Side-chain replacements in a minibinder against ribonuclease P protein

The target was the ribonuclease P protein component from Myxococcota.

Target sequence: MPDERHPKSARVRRRAEYRRVQSKGRKVHTRRFIVLVHPCPEGVAGPRLGATITKKVGPAVQRNRIKRVLREVFRRHRDLFPAGCDYVFIAKKGATPPGYEELLAELRGARRALQRTATRCLQPA

Starting binder: NPVTFRMEGGKLIQTGEPKDLIQATAAFMNFLDGSDDPEERELAREQFEDVIAEVMDREEAQQ

Here is the predicted structure of the unmutated complex.
Amino acid sequence: MPDERHPKSARVRRRAEYRRVQSKGRKVHTRRFIVLVHPCPEGVAGPRLGATITKKVGPAVQRNRIKRVLREVFRRHRDLFPAGCDYVFIAKKGATPPGYEELLAELRGARRALQRTATRCLQPA
Amino acid sequence: NPVTFRMEGGKLIQTGEPKDLIQATAAFMNFLDGSDDPEERELAREQFEDVIAEVMDREEAQQ
Repeated sequence: MPDERHPKSARVRRRAEYRRVQSKGRKVHTRRFIVLVHPCPEGVAGPRLGATITKKVGPAVQRNRIKRVLREVFRRHRDLFPAGCDYVFIAKKGATPPGYEELLAELRGARRALQRTATRCLQPA
Repeated sequence: NPVTFRMEGGKLIQTGEPKDLIQATAAFMNFLDGSDDPEERELAREQFEDVIAEVMDREEAQQ
């Protein structure tokens, strides 16, 4: 008969990573976004980008455009996003959709906050 | 009070009530890390937008 085939150490490690992300997560506010910054899972170098653009921002076409612009800035300007962390962008209510240069300038204005927050998220408890 | 997500028949199923954006996002990232289907992940991301909108509304009401 099959017995315990589930890796107990893997479940414990995943739960510990979940708690680590919750305890170490921080917010950075920009004009249009709340940027959640938290450590990547163990074994993932990062950085990784996420985006959640709610319907209150506008029609789906505009929301998808914002996501594409975010991905482009993330790809081209990695200096804004230190390794080791996930960066999850959540659009604020009433945010107007930015163009590429507008978003880039907004994130450059937040560069020091992003760098400080990433460093804090990766510090030992 | 753990928060978890799973996909069932193309619908994102939430167990538990996230208290803030960080808990919601951490739980969702954990779901994504365990999913090996790119189409499932994309569909889940679309539905997670509604979860985040609800959490944002609750955080505003608490301010």

Every structure and every effect on binding described here was computed, not measured.

Mutant 1. A26I and D33Y changed the binder's first helix, where A26 had rested against target Y18 and V21, and D33 had formed a salt bridge with target R48. The pair ranked far lower than the starting design, which remained the running best. The mutant could not be placed on the target with confidence, so its contacts offered no way to assign blame.

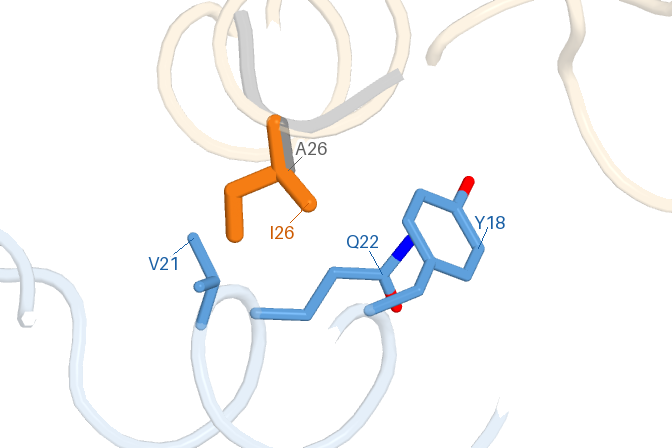
A26I overlaid on the earlier pose near target Y18, V21 and Q22, with the old side chain gray, the new one orange and target residues blue. Dashes in these pictures mark polar contacts in a single prediction; the text follows the consensus of the predictions, so the two can differ.

Mutant 2. D33Y again removed the salt bridge to target R48, now alongside R45H at a second-helix position with no steady target contact. Predicted affinity rose, and this became the running best. Y33 lay against target R48 and hydrogen-bonded to the L49 backbone, while H45 only grazed target A51. Binder M29 gained packing on target R48 and D86, and binder T25 a hydrogen bond to target H38. A tyrosine ring sits well against arginine, making Y33 a plausible contributor, though it was not isolated.

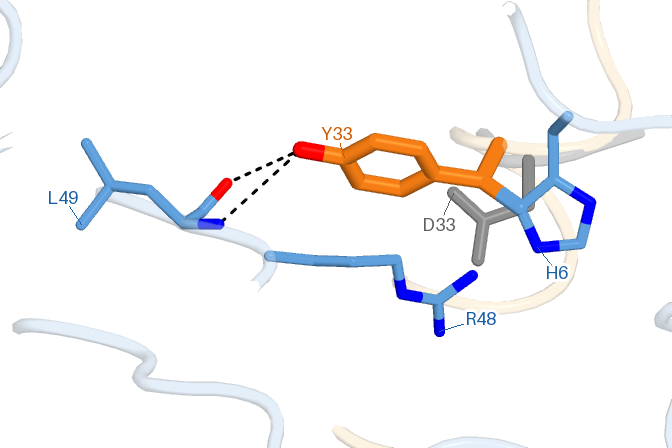
D33Y near target H6, R48 and L49, with the old binder overlaid on the new pose.

Mutant 3. P2L replaced a loop proline that touched target R15 and Y18. E49Q neutralized a second-helix glutamate that lay on target T52 and I53 and formed salt bridges with R63 and K67. The mutant came out far behind in the prediction, and no reliable pose emerged. Losing either the proline's rigidity or the glutamate's charge could have been responsible.

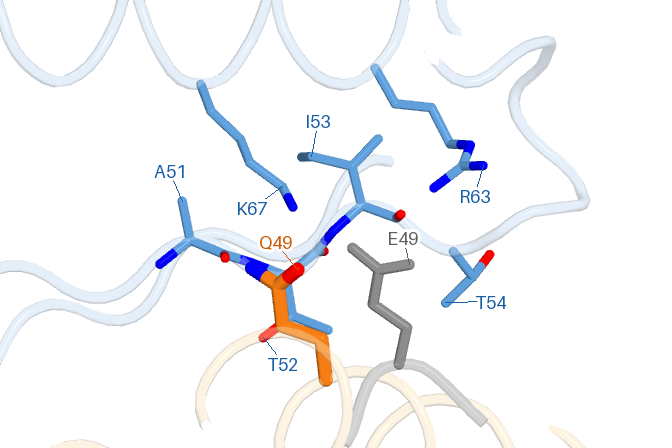
E49Q overlaid on the earlier pose near target T52, I53, T54, R63 and K67.

Mutant 4. I52K was a lone replacement in the second helix, where isoleucine had nestled against target T52, T54 and I90. Predicted affinity fell sharply. The binder had no convincing placement, probably because a charged lysine is costly to bury against a patch suited to a nonpolar side chain.

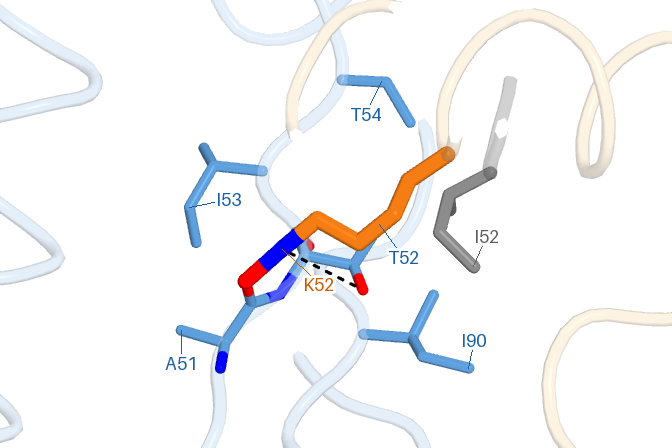
I52K beside target T52, T54 and I90.

Mutant 5. T25A, E46D and A53E came together. In the first helix, T25 had touched target L36 and V88 and hydrogen-bonded to H38. In the second, E46 had no steady partner and A53 sat on target T54. This mutant ranked higher, and all three replacements were carried forward. A25 still met target V88, D46 brushed target K67, and E53 formed a salt bridge with target K56. Binder Q23 and H45 gained hydrogen bonds to target Y18 and the A51 backbone, respectively, while binder I52 left target T54. Less bulk at 25 and a new charge pair may both have helped.

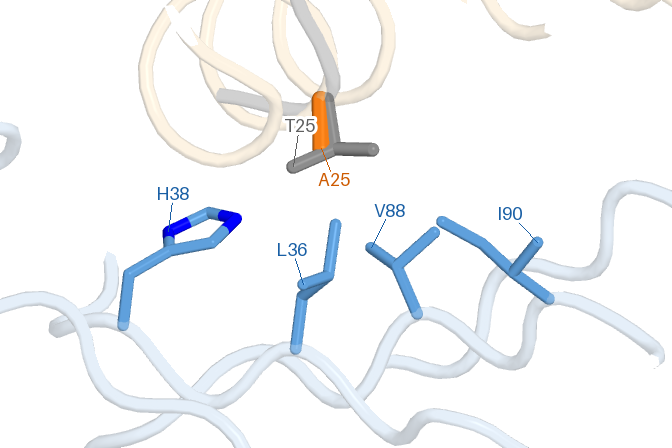
T25A among target L36, H38, V88 and I90.

Mutant 6. L21A shortened a first-helix leucine lying on target L36 and I90, and I22K replaced its neighbor, which met target G25, R26 and L36. The ranking was essentially unchanged. A21 hardly reached target L36, while K22 ran along target G25, R26 and K27. Binder Q23 lost target Y18, but the binder's N-terminal residues gained contacts with target R15, Y18 and Q22, perhaps offsetting the losses. Neither replacement was kept.

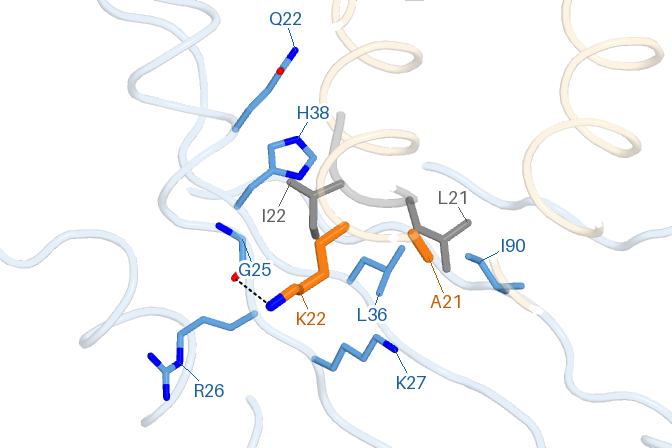
L21A and I22K near target G25, R26, K27, L36 and I90.

Mutant 7. D46L put leucine in place of a second-helix aspartate that only skimmed target K67. It ranked far worse than the running best and gave no trustworthy pose. So faint a contact did not explain the drop, though an acid near this basic part of the target may have mattered at longer range.

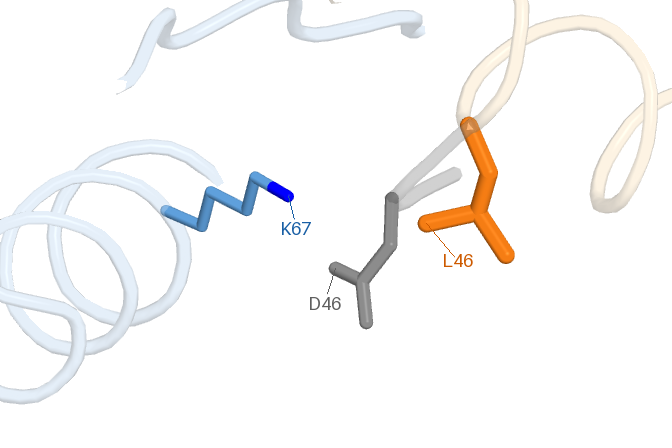
D46L beside target K67.

Mutant 8. I22E, A25K and E49A spanned both helices. I22 had touched target G25, R26 and L36, and A25 target V88. E49 had lain on target T52 and I53, with a hydrogen bond to the I53 backbone and salt bridges to R63 and K67. Predicted affinity was much lower. In a different pose, E22 paired with target K27, K25 lay on target L36 and I90, and A49 made only glancing contacts. The lost charge at 49 and a lysine on a nonpolar surface were both plausible costs.

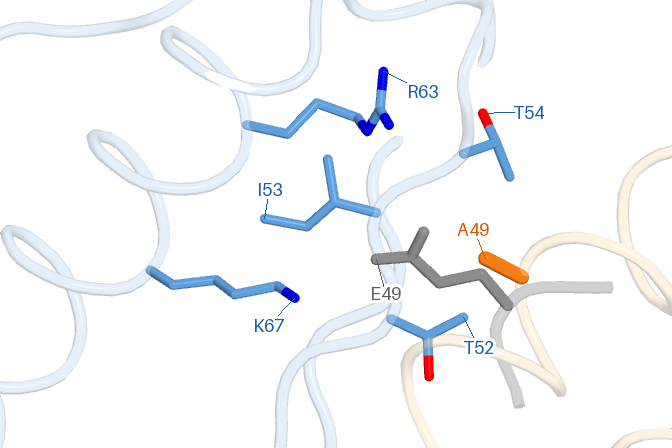
E49A near target T52, I53, T54, R63 and K67.

Mutant 9. K19R altered a loop residue in faint contact with target Q22, and Q23M a first-helix residue that leaned on target Y18 and hydrogen-bonded to it. The prediction put this pair far behind, without a dependable pose. Methionine lacks glutamine's hydrogen-bonding amide, but mutant 6 had lost the same bond at no net cost, so the cause remained unclear.

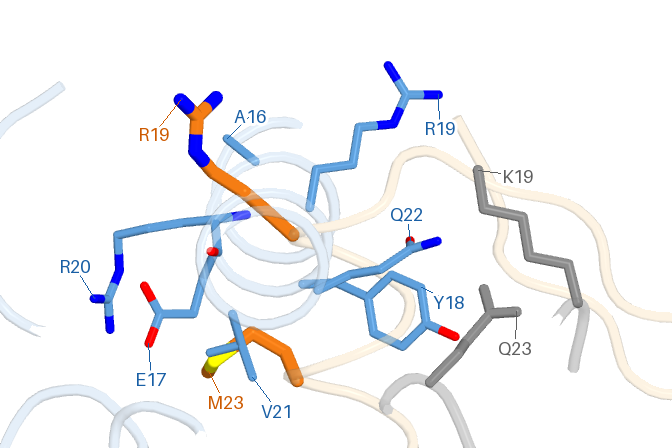
Q23M and K19R overlaid on the earlier pose near target Y18, V21 and Q22.

Mutant 10. Y33H replaced the tyrosine that engaged target R48 and the L49 backbone. E49R reversed the charge that faced target R63 and K67 beside T52 and I53. Predicted affinity fell steeply. The pose shifted, with H33 touching target V44 and hydrogen-bonding to R48, while binder Q23 lost target Y18. R49 sat close to the positive charges of target R63 and K67, making repulsion a likely contributor.

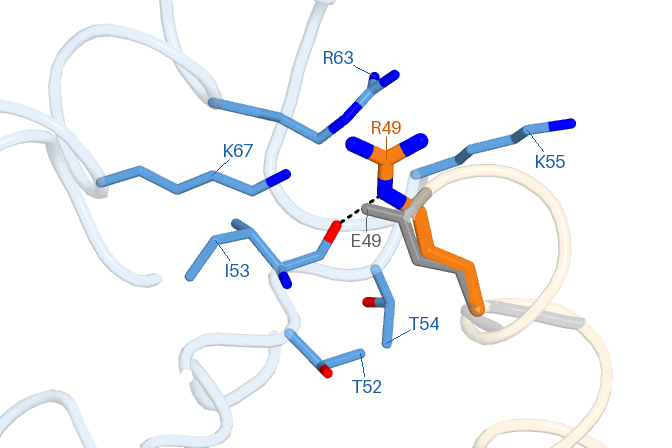
E49R near target I53, R63 and K67, with the old binder overlaid on the new pose.

Mutant 11. M56I and D57H lay late in the second helix, where M56 rested on target I90 and D57 just reached target K56. The mutant ranked about level with the running best and was not kept. Each new side chain touched its predecessor's partner only lightly, suggesting a tolerant edge of the interface.

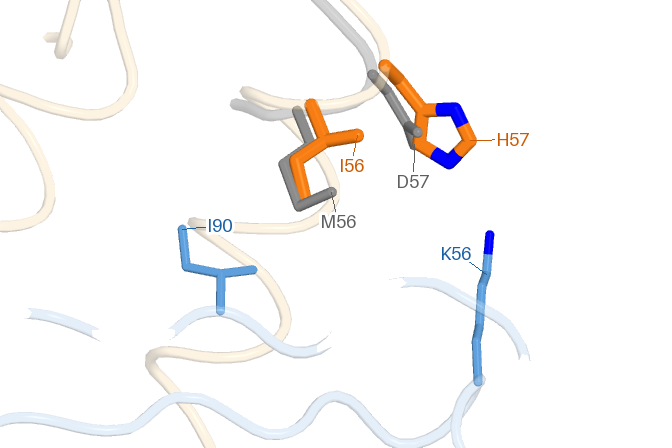
M56I and D57H beside target K56 and I90.

Mutant 12. Q23E, Y33E and E53A replaced the binder's partners for target Y18, for R48 and L49, and for K56, respectively. The combination ranked much lower. E23 contacted target Q22 instead, E33 only grazed target P41, V44 and R48, and A53 returned to target T54 without the salt bridge. Binder M29 also lost target L49 and G50. An acid at 33 apparently did not reproduce the ring's packing, although any of the replacements could have contributed.

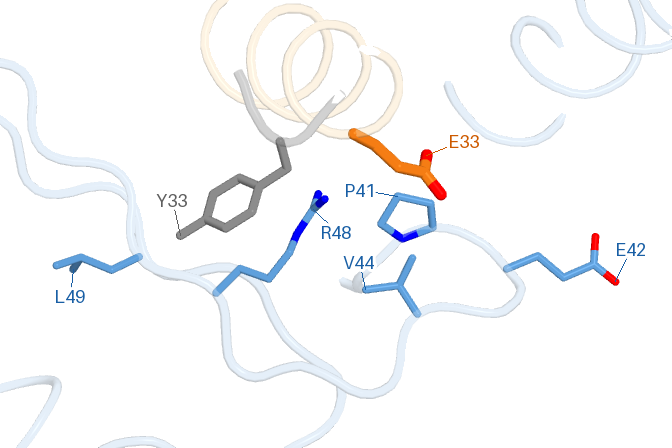
Y33E near target P41, V44, R48 and L49.

Mutant 13. D20N turned a loop acid in marginal contact with target Q22 into an amide. It came out ahead in the prediction and became the running best. N20 had no steady target partner, so direct contacts did not explain the gain. Removing the charge might have changed how the loop led into the first helix.

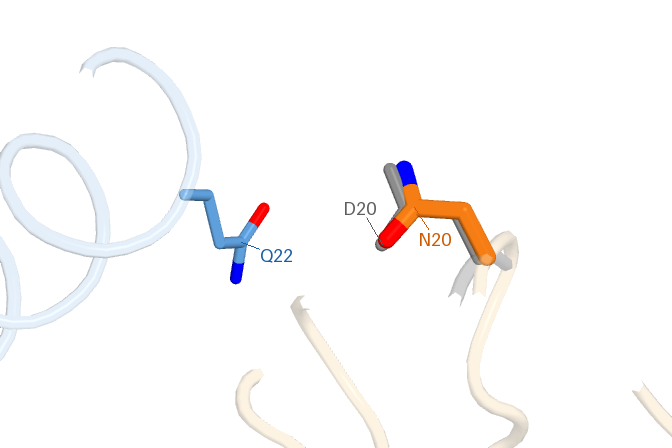
D20N beside target Q22.

Mutant 14. A26L, Y33I and E53L introduced branched nonpolar side chains into both helices. A26 had touched target H38, Y33 target R48 and the L49 backbone, and E53 target T54 and K56. Predicted affinity was far lower, and the binder's placement was uncertain. Crowding at 26 and the loss of polar groups at 33 and 53 were possible causes that could not be separated.

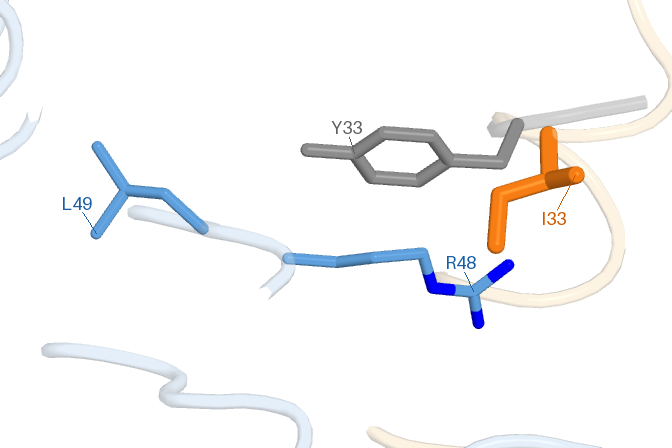
Y33I overlaid on the earlier pose beside target R48 and L49.

Mutant 15. A26I, on its own, enlarged the first-helix alanine that sat against target H38. The mutant ranked worse. I26 reached target Y18, V21 and Q22 as well as H38, and binder A25 gained target L36. More contact did not mean a better fit, perhaps because the β-branched side chain crowded the site or suited the helix less than alanine.

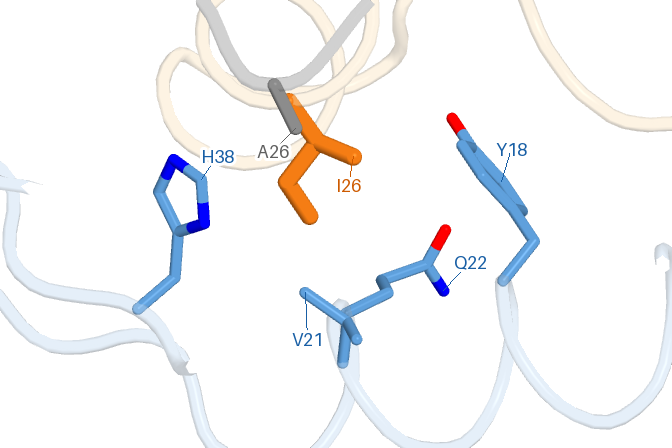
A26I among target Y18, V21, Q22 and H38.

Mutant 16. N1Q changed the binder's first residue, which brushed target Y18, and A25Y replaced the alanine on target V88. Together they ranked far lower than the running best. Q1 had no steady contact, while Y25 spread over target L36, T52, V88 and I90 and hydrogen-bonded to A51 and T52. However, binder Q23 lost its hydrogen bond to target Q22, and binder E49 its packing on target T52 and I53. The large ring may have displaced other parts of the interface.

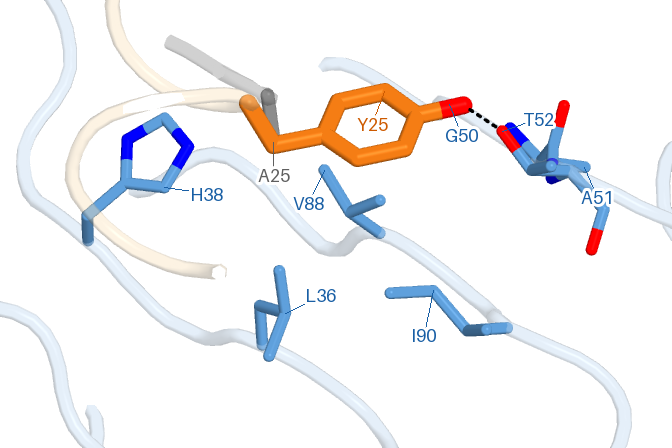
A25Y near target L36, A51, T52, V88 and I90.

Mutant 17. D50P put proline into the second helix, replacing an aspartate that formed a salt bridge with target K55. Predicted affinity was higher, making this the running best. P50 had no steady target contact. Its neighbor E49 gained a hydrogen bond to the target K55 backbone, while giving up packing on target T52 and I53 and the salt bridge to K67. Proline usually disturbs helices, and here a local distortion may have seated this one more favorably, although the contacts alone did not account for the gain.

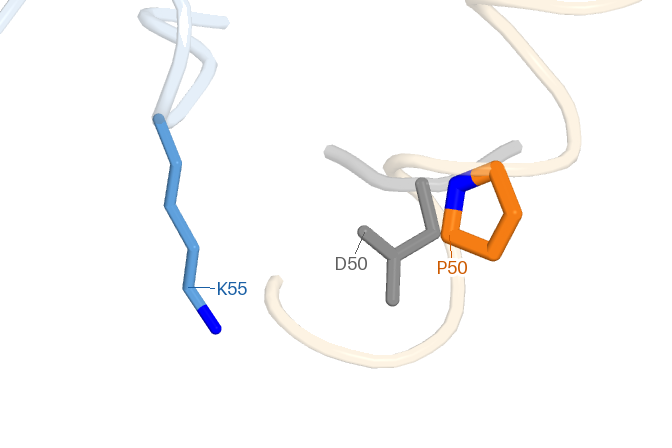
D50P beside target K55.

Mutant 18. A26I was made in the proline-containing binder, again replacing the alanine against target H38. It came out far behind in the prediction. I26 once more touched target Y18, V21, Q22 and H38. Binder I22 traded target V21 for Q22, binder Q23 lost packing on target Y18, and binder N30 lost its hydrogen bond to target R48. Extra bulk probably pushed the first helix out of its preferred position.

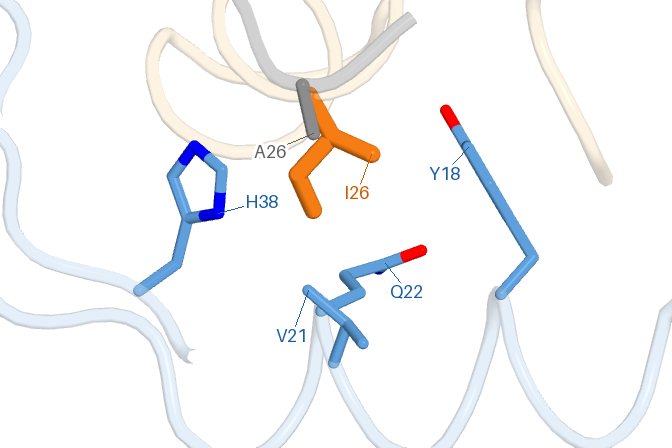
A26I beside target Y18, V21, Q22 and H38.

The best design overall was mutant 17, carrying D20N, T25A, D33Y, R45H, E46D, D50P and A53E. It ranked far better than the starting binder and had a confidently predicted interface.

Final binder: NPVTFRMEGGKLIQTGEPKNLIQAAAAFMNFLYGSDDPEERELAHDQFEPVIEEVMDREEAQQ

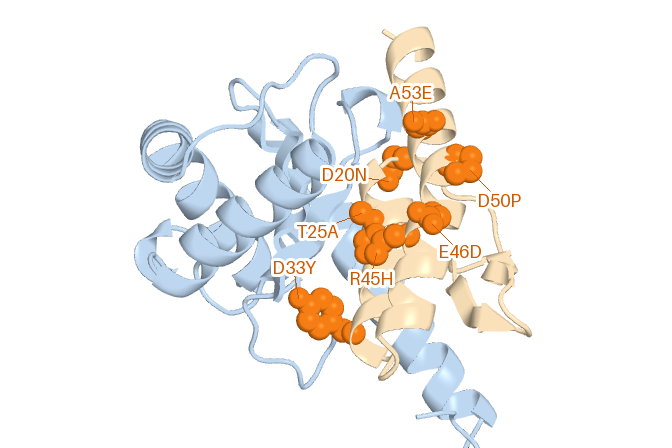
The final complex, with the target pale blue, the binder pale orange and side chains that differ from the start as orange spheres.

The predictions favored a binder that laid nonpolar side chains across the target's strands: L21 and I22 around target L36, M29 over target R48 to G50, D86 and V88, and I52 on target T52 and I90. Binder positions 25 and 26 did best as alanine. Position 33 did best as tyrosine, with its ring on target R48 and a hydrogen bond to the L49 backbone. Acids suited binder positions 46, 49 and 53, near the target's basic residues, with E49 ending on target T54 and the K55 backbone, and E53 on target T54 and K56. Binder P2, V3 and Q23 gathered around target Y18, and binder E59 paired with target K27. The preferences at 25, 33, 49 and 53 rested on combined replacements, whereas asparagine at 20 and proline at 50 each raised predicted affinity alone, without a steady target contact.

The clearest things to avoid, as modelled, were lysine at binder position 52, leucine at 46 and isoleucine at 26, each of which ranked lower by itself. Every mutant that put a large residue at 25, removed the acid at 49 or replaced Y33 also fell far behind, while positions 21, 22, 56 and 57 tolerated some change.